The target is a bacterial DUF1904 domain-containing protein: MPHLRFRAVPLDTLQQLSGPLLVDLCELTGGKPEFVTMERVESCWIRNGEPEAGFPFVELHWFARPQEMQDAAARLITRHLKQLLGDQTYVVVQVIPMVKSAYYSNGEHY

The starting binder is an antibody Fv: VH: QVQLVQSGAEVKKPGASVKVSCKASGYTYTSSYLNWMRQAPGQGLEWMGWINFFYGNKKYADKFQGRVTFTLDTSISTAYMELSRLRSDDTAVYYCAREHLYYEALAYWGQGTLVTVSS VL: DVVMTQSPLSLPVTLGQPASISCRSSQSLLSSNSFNDFHWYLQKPGQSPQLLIYKVSKRDSGVPDRFSGSGSGTDFTLKISRVEAEDVGVYYCMQAAQSPPTFGQGTKLEIK

Here is the predicted structure of the unmutated complex.
């Protein structure tokens, strides 16, 4: 059940990458596309008391996977963003492992 | 299985252009770069640039900027490298290679295309 | 550009004996976020290059365990614990830690 939350990424950028990123993530994990979700999170970044643009910050929430797969997922996300925003774009991907017994869908956990 | 199959050998005259094709079979990650290299007779490998199959973003090595063009026909999973204004020192085997997503290393290589430039 | 310098350029080896190939970069790769994007390739006679070692020390699928890689920064080494006849070819190091990617000039391994 991978869930991606994107901060400081333009909506049109997410609309463009969501399809091809979904394909890559499903090929990487063997998972089904209907189990991958993505959202844009509105955020206001602050530096020295002032608003700033921020940089693409992505949370990947998923049930824990081997380190090599996690590394590949983070690189996938980063590449898709850099392709659309420019190679010099600073991108952070934070992977957040979920616990199956704490993940409820329609009242039932895994 | 991922495979890269290149077009056949070519003989060209100085001043002409050559277009080498590279057809991918198997899954191609949409974030993947297809790299182009060449190898002159008895020499080492030289990186020429890359193209992304999905977005079409590309980078040319400075040495080839202005003479090389990378293109795609995504409907047949084929990339092309065109090198113009050929010189005799462009005689080489030209390779396409694609990275493995897990490794980000060039894990899949085409068989190579010999381009001979002679009068 | 980062220049990759291999040593030796020619490596005649007796079957069953160890071999070692050195690759040195003109700049430390540690200054890159992709600092371990350093790989070894083998080009057997008449063939295209094939990935041997990726990310400094990891063997590609199907590569025998007699091959090992090590190093960091500017100094990298490929070792073959016991050379076999199928190991003949030209070995290339490659860095992709800094743009543009660059290859070493190659080390030709031959059986004595």

The site is helical, with acidic D24, E27 and E68 and basic R75 and R79 among nonpolar residues such as P20, L28 and L76. Heavy-chain loops supply most of the contacts. Binder residues carry H: or L: for the heavy or light chain and are numbered sequentially along each, while target residues have no prefix. Every structure and outcome here is a computational estimate, not a measurement. Each candidate is made from and compared with the baseline, the best design so far.

The first candidate combines H:Y27R, H:F54V and H:Y103S, one in each heavy-chain CDR. I'd call it a predicted loser for binding the target. In the baseline, H:Y27 lies against V23 and E27 and hydrogen-bonds to D24, H:F54 covers P20, and H:Y103 grazes R75. The changed binder cannot be placed reliably, so its contacts are unknown. Lost aromatic surface may outweigh any attraction between arginine and the nearby acids.

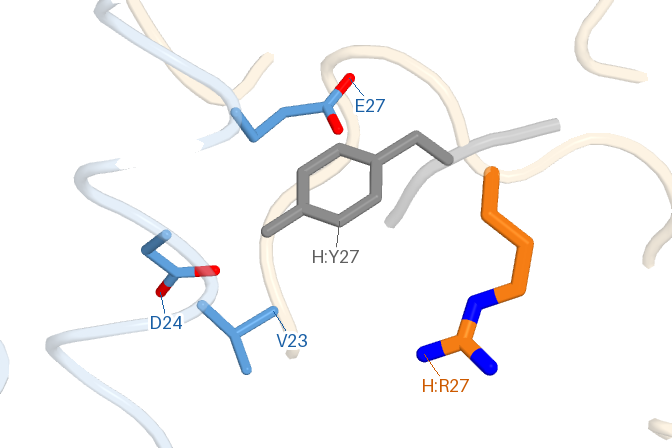
H:Y27R is shown with V23, D24 and E27, with the old side chain gray, the new one orange and target residues blue. Here and below, any dashes link polar atoms that lie close in one sampled model; the text goes by what most predictions agree on, which may be fewer bonds.

The next candidate joins H:Y27N and H:Y29W in CDR-H1 with H:Y103E. In silico, it should lower affinity sharply. The original CDR-H1 tyrosines both rest on E27, and no dependable complex emerges with their replacements. Shrinking one side chain while enlarging another may spoil the loop's fit, though the new glutamate could also contribute.

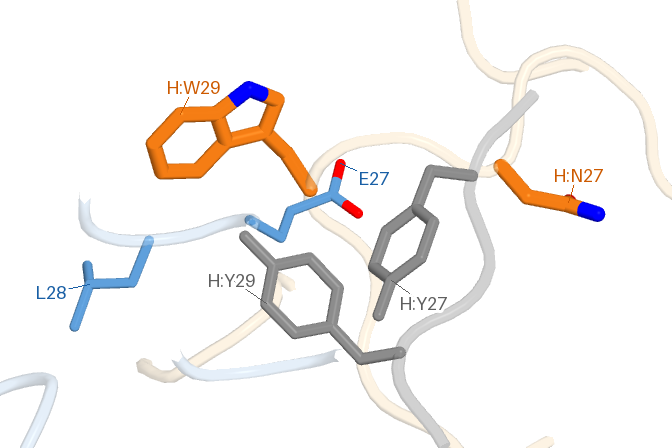
H:Y29W and H:Y27N appear with E27 and L28, the old binder overlaid on the new pose.

Should H:Y55Q, H:N57S and H:Y103F be made together, recognition is expected to deteriorate greatly. In CDR-H2, H:Y55 lies across H80, Q83 and L84 and hydrogen-bonds to H80, while H:N57 bonds to the Q83 backbone. Glutamine lacks the ring's broad face and serine has less reach than asparagine. These are plausible costs, but the new arrangement is too uncertain to confirm them.

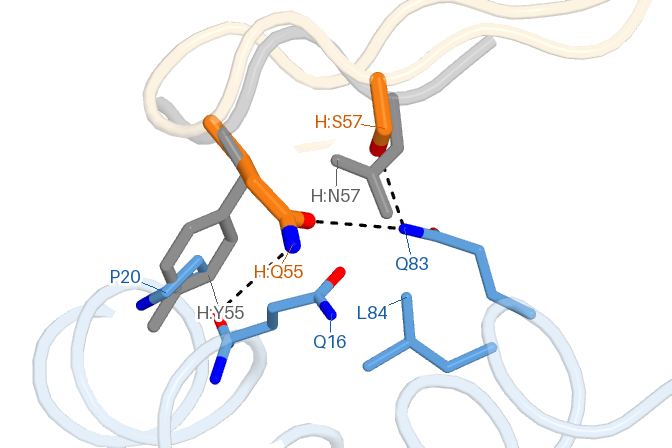
H:Y55Q and H:N57S appear with Q16, P20, Q83 and L84, the old binder overlaid on the new pose.

Another candidate carries H:T30N, H:N52D and H:L101I. I'd call it roughly neutral for predicted binding, and it is not kept. In CDR-H1, H:N30 retains a backbone hydrogen bond to D24 but lacks threonine's side-chain bonds to D24, H80 and the P20 backbone. In CDR-H2, H:D52 only brushes Q83, where asparagine packs. In CDR-H3, H:I101 meets L76 as leucine does, while H:E104 loses hold of R79 and H:Y102 loses its backbone bond to R75. The contacts do not explain why these losses cost so little.

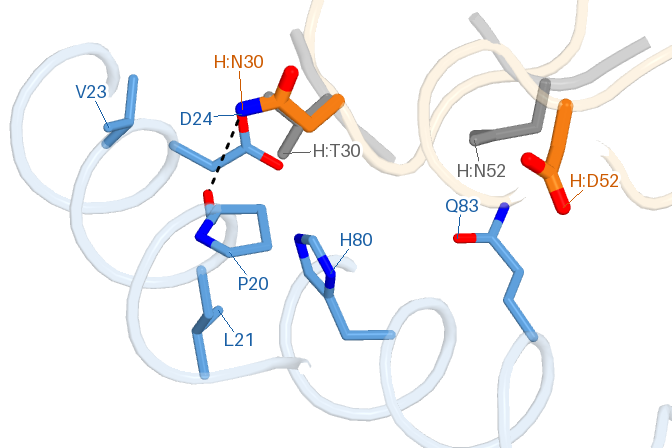
H:T30N and H:N52D are shown with P20, L21, V23, D24, H80 and Q83.

The single change H:E104K reverses a charge in CDR-H3. In silico, it should lower affinity steeply. The glutamate lies against R75 and R79 and forms salt bridges with them, whereas the lysine variant finds no convincing placement. Repulsion from these arginines is the likely cause.

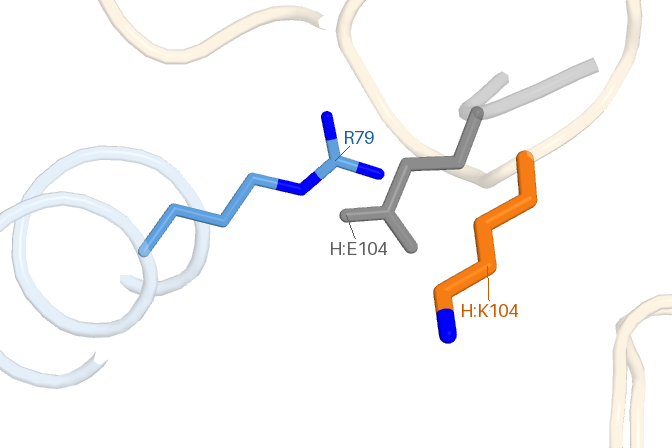
H:E104K appears with R79, the old binder overlaid on the new pose.

Should H:E104D be made instead, recognition is predicted to continue essentially unaltered. Aspartate preserves the salt bridges to R75 and R79 but, being shorter, gives up the packing. That packing seems dispensable while the charge pairing holds. The baseline keeps its glutamate.

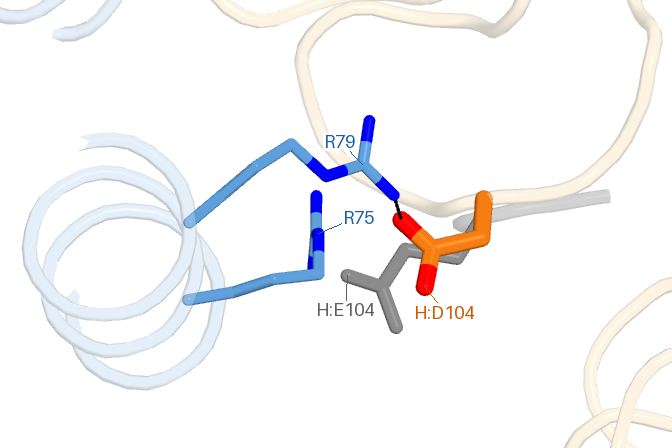
H:E104D is shown with R75 and R79.

Next comes H:L101I on its own. I'd call it a predicted winner for binding, and it enters the baseline. Leucine rests only on L76, whereas isoleucine also reaches D24, E27 and L28. Nearby, H:Y29 trades E27 for contact with L76 and a hydrogen bond to R79, H:T30 gains V23, and H:E104 stops packing against R79. Branching closer to the backbone apparently suits this patch. In the earlier combination, the accompanying changes may have prevented the wider fit.

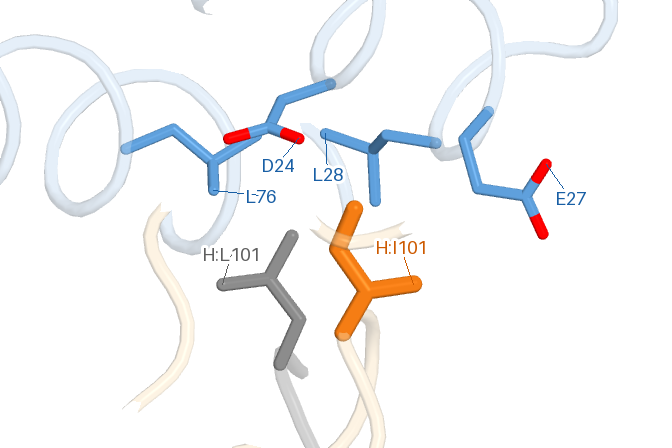
H:L101I is shown with D24, E27, L28 and L76.

On this baseline, H:Y33L replaces a CDR-H1 ring with an aliphatic side chain. In silico, it should lower affinity. Tyrosine leans on R79, but leucine merely skims Q83. H:Y29 also loses its contacts with L76 and R79, and H:T30 its bond to the P20 backbone. The ring probably offers arginine a favorable face while helping to seat the loop.

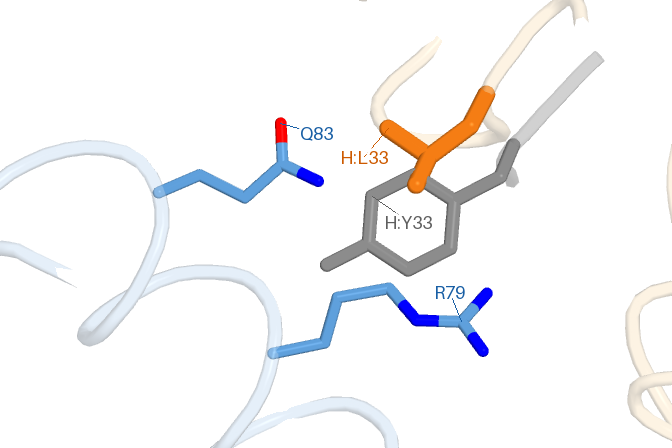
H:Y33L is shown with R79 and Q83.

Should H:S31Y be made in the same loop, modelled recognition will deteriorate severely. The serine hydroxyl hydrogen-bonds to D24 and H80, and its backbone to D24, R79 and Q83. Tyrosine still packs against R79 and H80, but of those bonds only the backbone link to D24 survives. A new bond from H:N57 to Q83 does not compensate. The position appears to suit a small polar group close to the main chain.

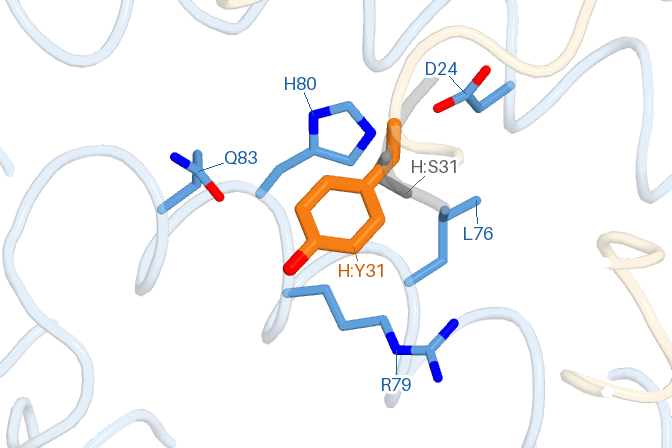
H:S31Y is shown with D24, L76, R79, H80 and Q83.

The change L:S34N falls in CDR-L1. I'd call it neutral for computed binding. Neither serine nor asparagine makes lasting contact with the target, which fits the lack of effect, and the baseline stands.

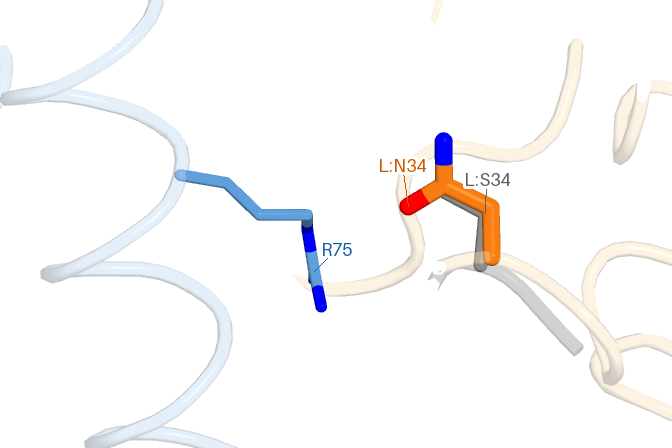
L:S34N is shown with R75.

A further candidate combines H:F54V, H:Y103I and H:E104R. In silico, it should lower affinity substantially. In the current baseline, H:F54 covers P20, H:Y103 just reaches E68, and H:E104 forms a salt bridge with R75. No trustworthy pose results from the changes. As with lysine, a positive charge beside the target's arginines is suspect, although its effect is not isolated here.

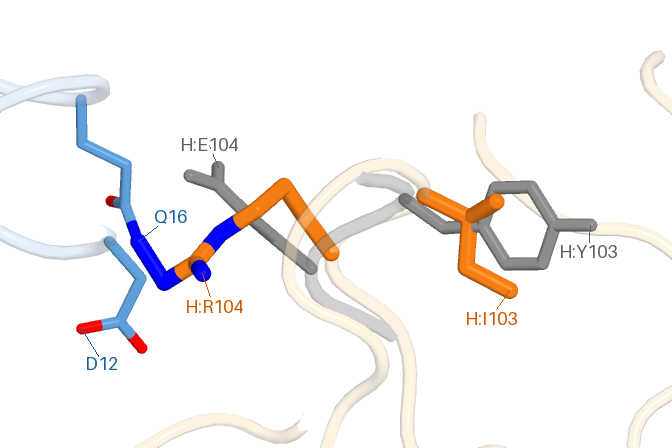
H:E104R and H:Y103I appear with D12 and Q16, the old binder overlaid on the new pose.

Should H:E99G and H:I101W in CDR-H3 be made with the framework change L:Y54K, recognition is expected to deteriorate greatly. The candidate removes the acid that pairs with R79, puts a bulky ring where isoleucine fits among D24, E27, L28 and L76, and replaces a tyrosine lightly touching E68. Its own contacts cannot be assigned with confidence, so lost charge pairing and crowding remain conjectures.

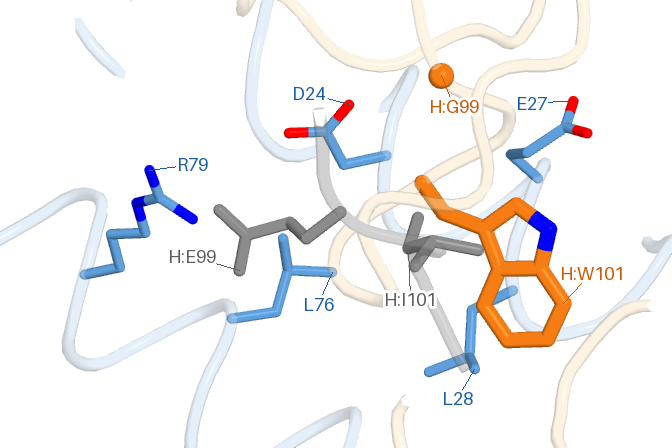
H:I101W and H:E99G are shown with D24, E27, L28, L76 and R79.

The next candidate carries H:S31G, H:Y33K and H:E99R. I'd call it a predicted loser by a wide margin. Gone are the hydroxyl that bonds to D24 and H80, the ring against R79, and the acid paired with R79. The complex is poorly defined, but surrounding that arginine with new positive charges is probably unfavorable.

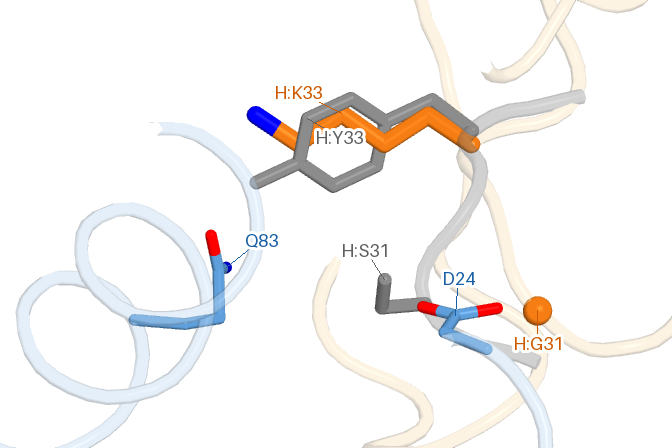
H:S31G and H:Y33K appear with D24 and Q83, the old binder overlaid on the new pose.

Another candidate joins H:N52T in CDR-H2 with H:Y102L and H:E104F in CDR-H3. In silico, it should raise affinity greatly, and it becomes the baseline. H:T52 keeps the contact with Q83, and H:L102 those with L28, E68 and M69. H:F104 gives up the salt bridge to R75 and spreads across A72, R75, L76 and R79. Meanwhile L:F35 gains contact with R75, and H:S31 stops packing against R79. An aromatic ring can lie against arginines while covering nonpolar surface between them, which may be worth more than an exposed ion pair. The contacts differ most there, but no one change can be given the credit.

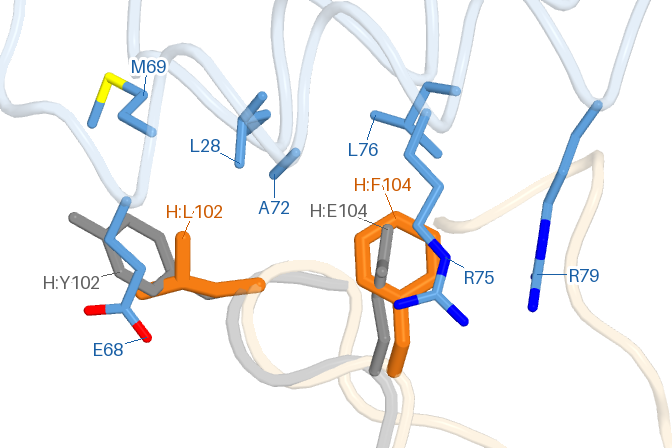
H:Y102L and H:E104F are shown with L28, E68, M69, A72, R75, L76 and R79.

The best design overall carries H:N52T, H:L101I, H:Y102L and H:E104F, and is predicted to bind far better than the start: VH: QVQLVQSGAEVKKPGASVKVSCKASGYTYTSSYLNWMRQAPGQGLEWMGWITFFYGNKKYADKFQGRVTFTLDTSISTAYMELSRLRSDDTAVYYCAREHILYFALAYWGQGTLVTVSS VL: DVVMTQSPLSLPVTLGQPASISCRSSQSLLSSNSFNDFHWYLQKPGQSPQLLIYKVSKRDSGVPDRFSGSGSGTDFTLKISRVEAEDVGVYYCMQAAQSPPTFGQGTKLEIK

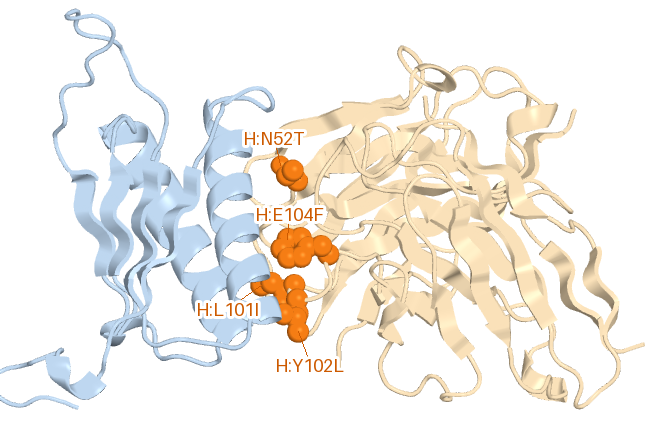
The whole final complex is shown with the target pale blue, the binder pale orange and side chains that differ from the start as orange spheres.

The predictions favor a CDR-H3 that covers the target's nonpolar surface: isoleucine at H:101 against L28 and L76 and, as part of a set with H:T52, leucine at H:102 against M69 and phenylalanine at H:104 across R75 and R79. They favor keeping the aromatic H:Y33 and acidic H:E99 beside R79, and the small hydroxyl residues H:T30 and H:S31 beside D24. H:Y29, H:F54 and H:Y55 extend the packing over L76, P20 and H80, though these, like H:T30 and H:E99, are tested only in combinations. The changes to avoid are positive charge facing R75 and R79, bulk at H:31 and possibly H:101, and loss of the ring at H:33.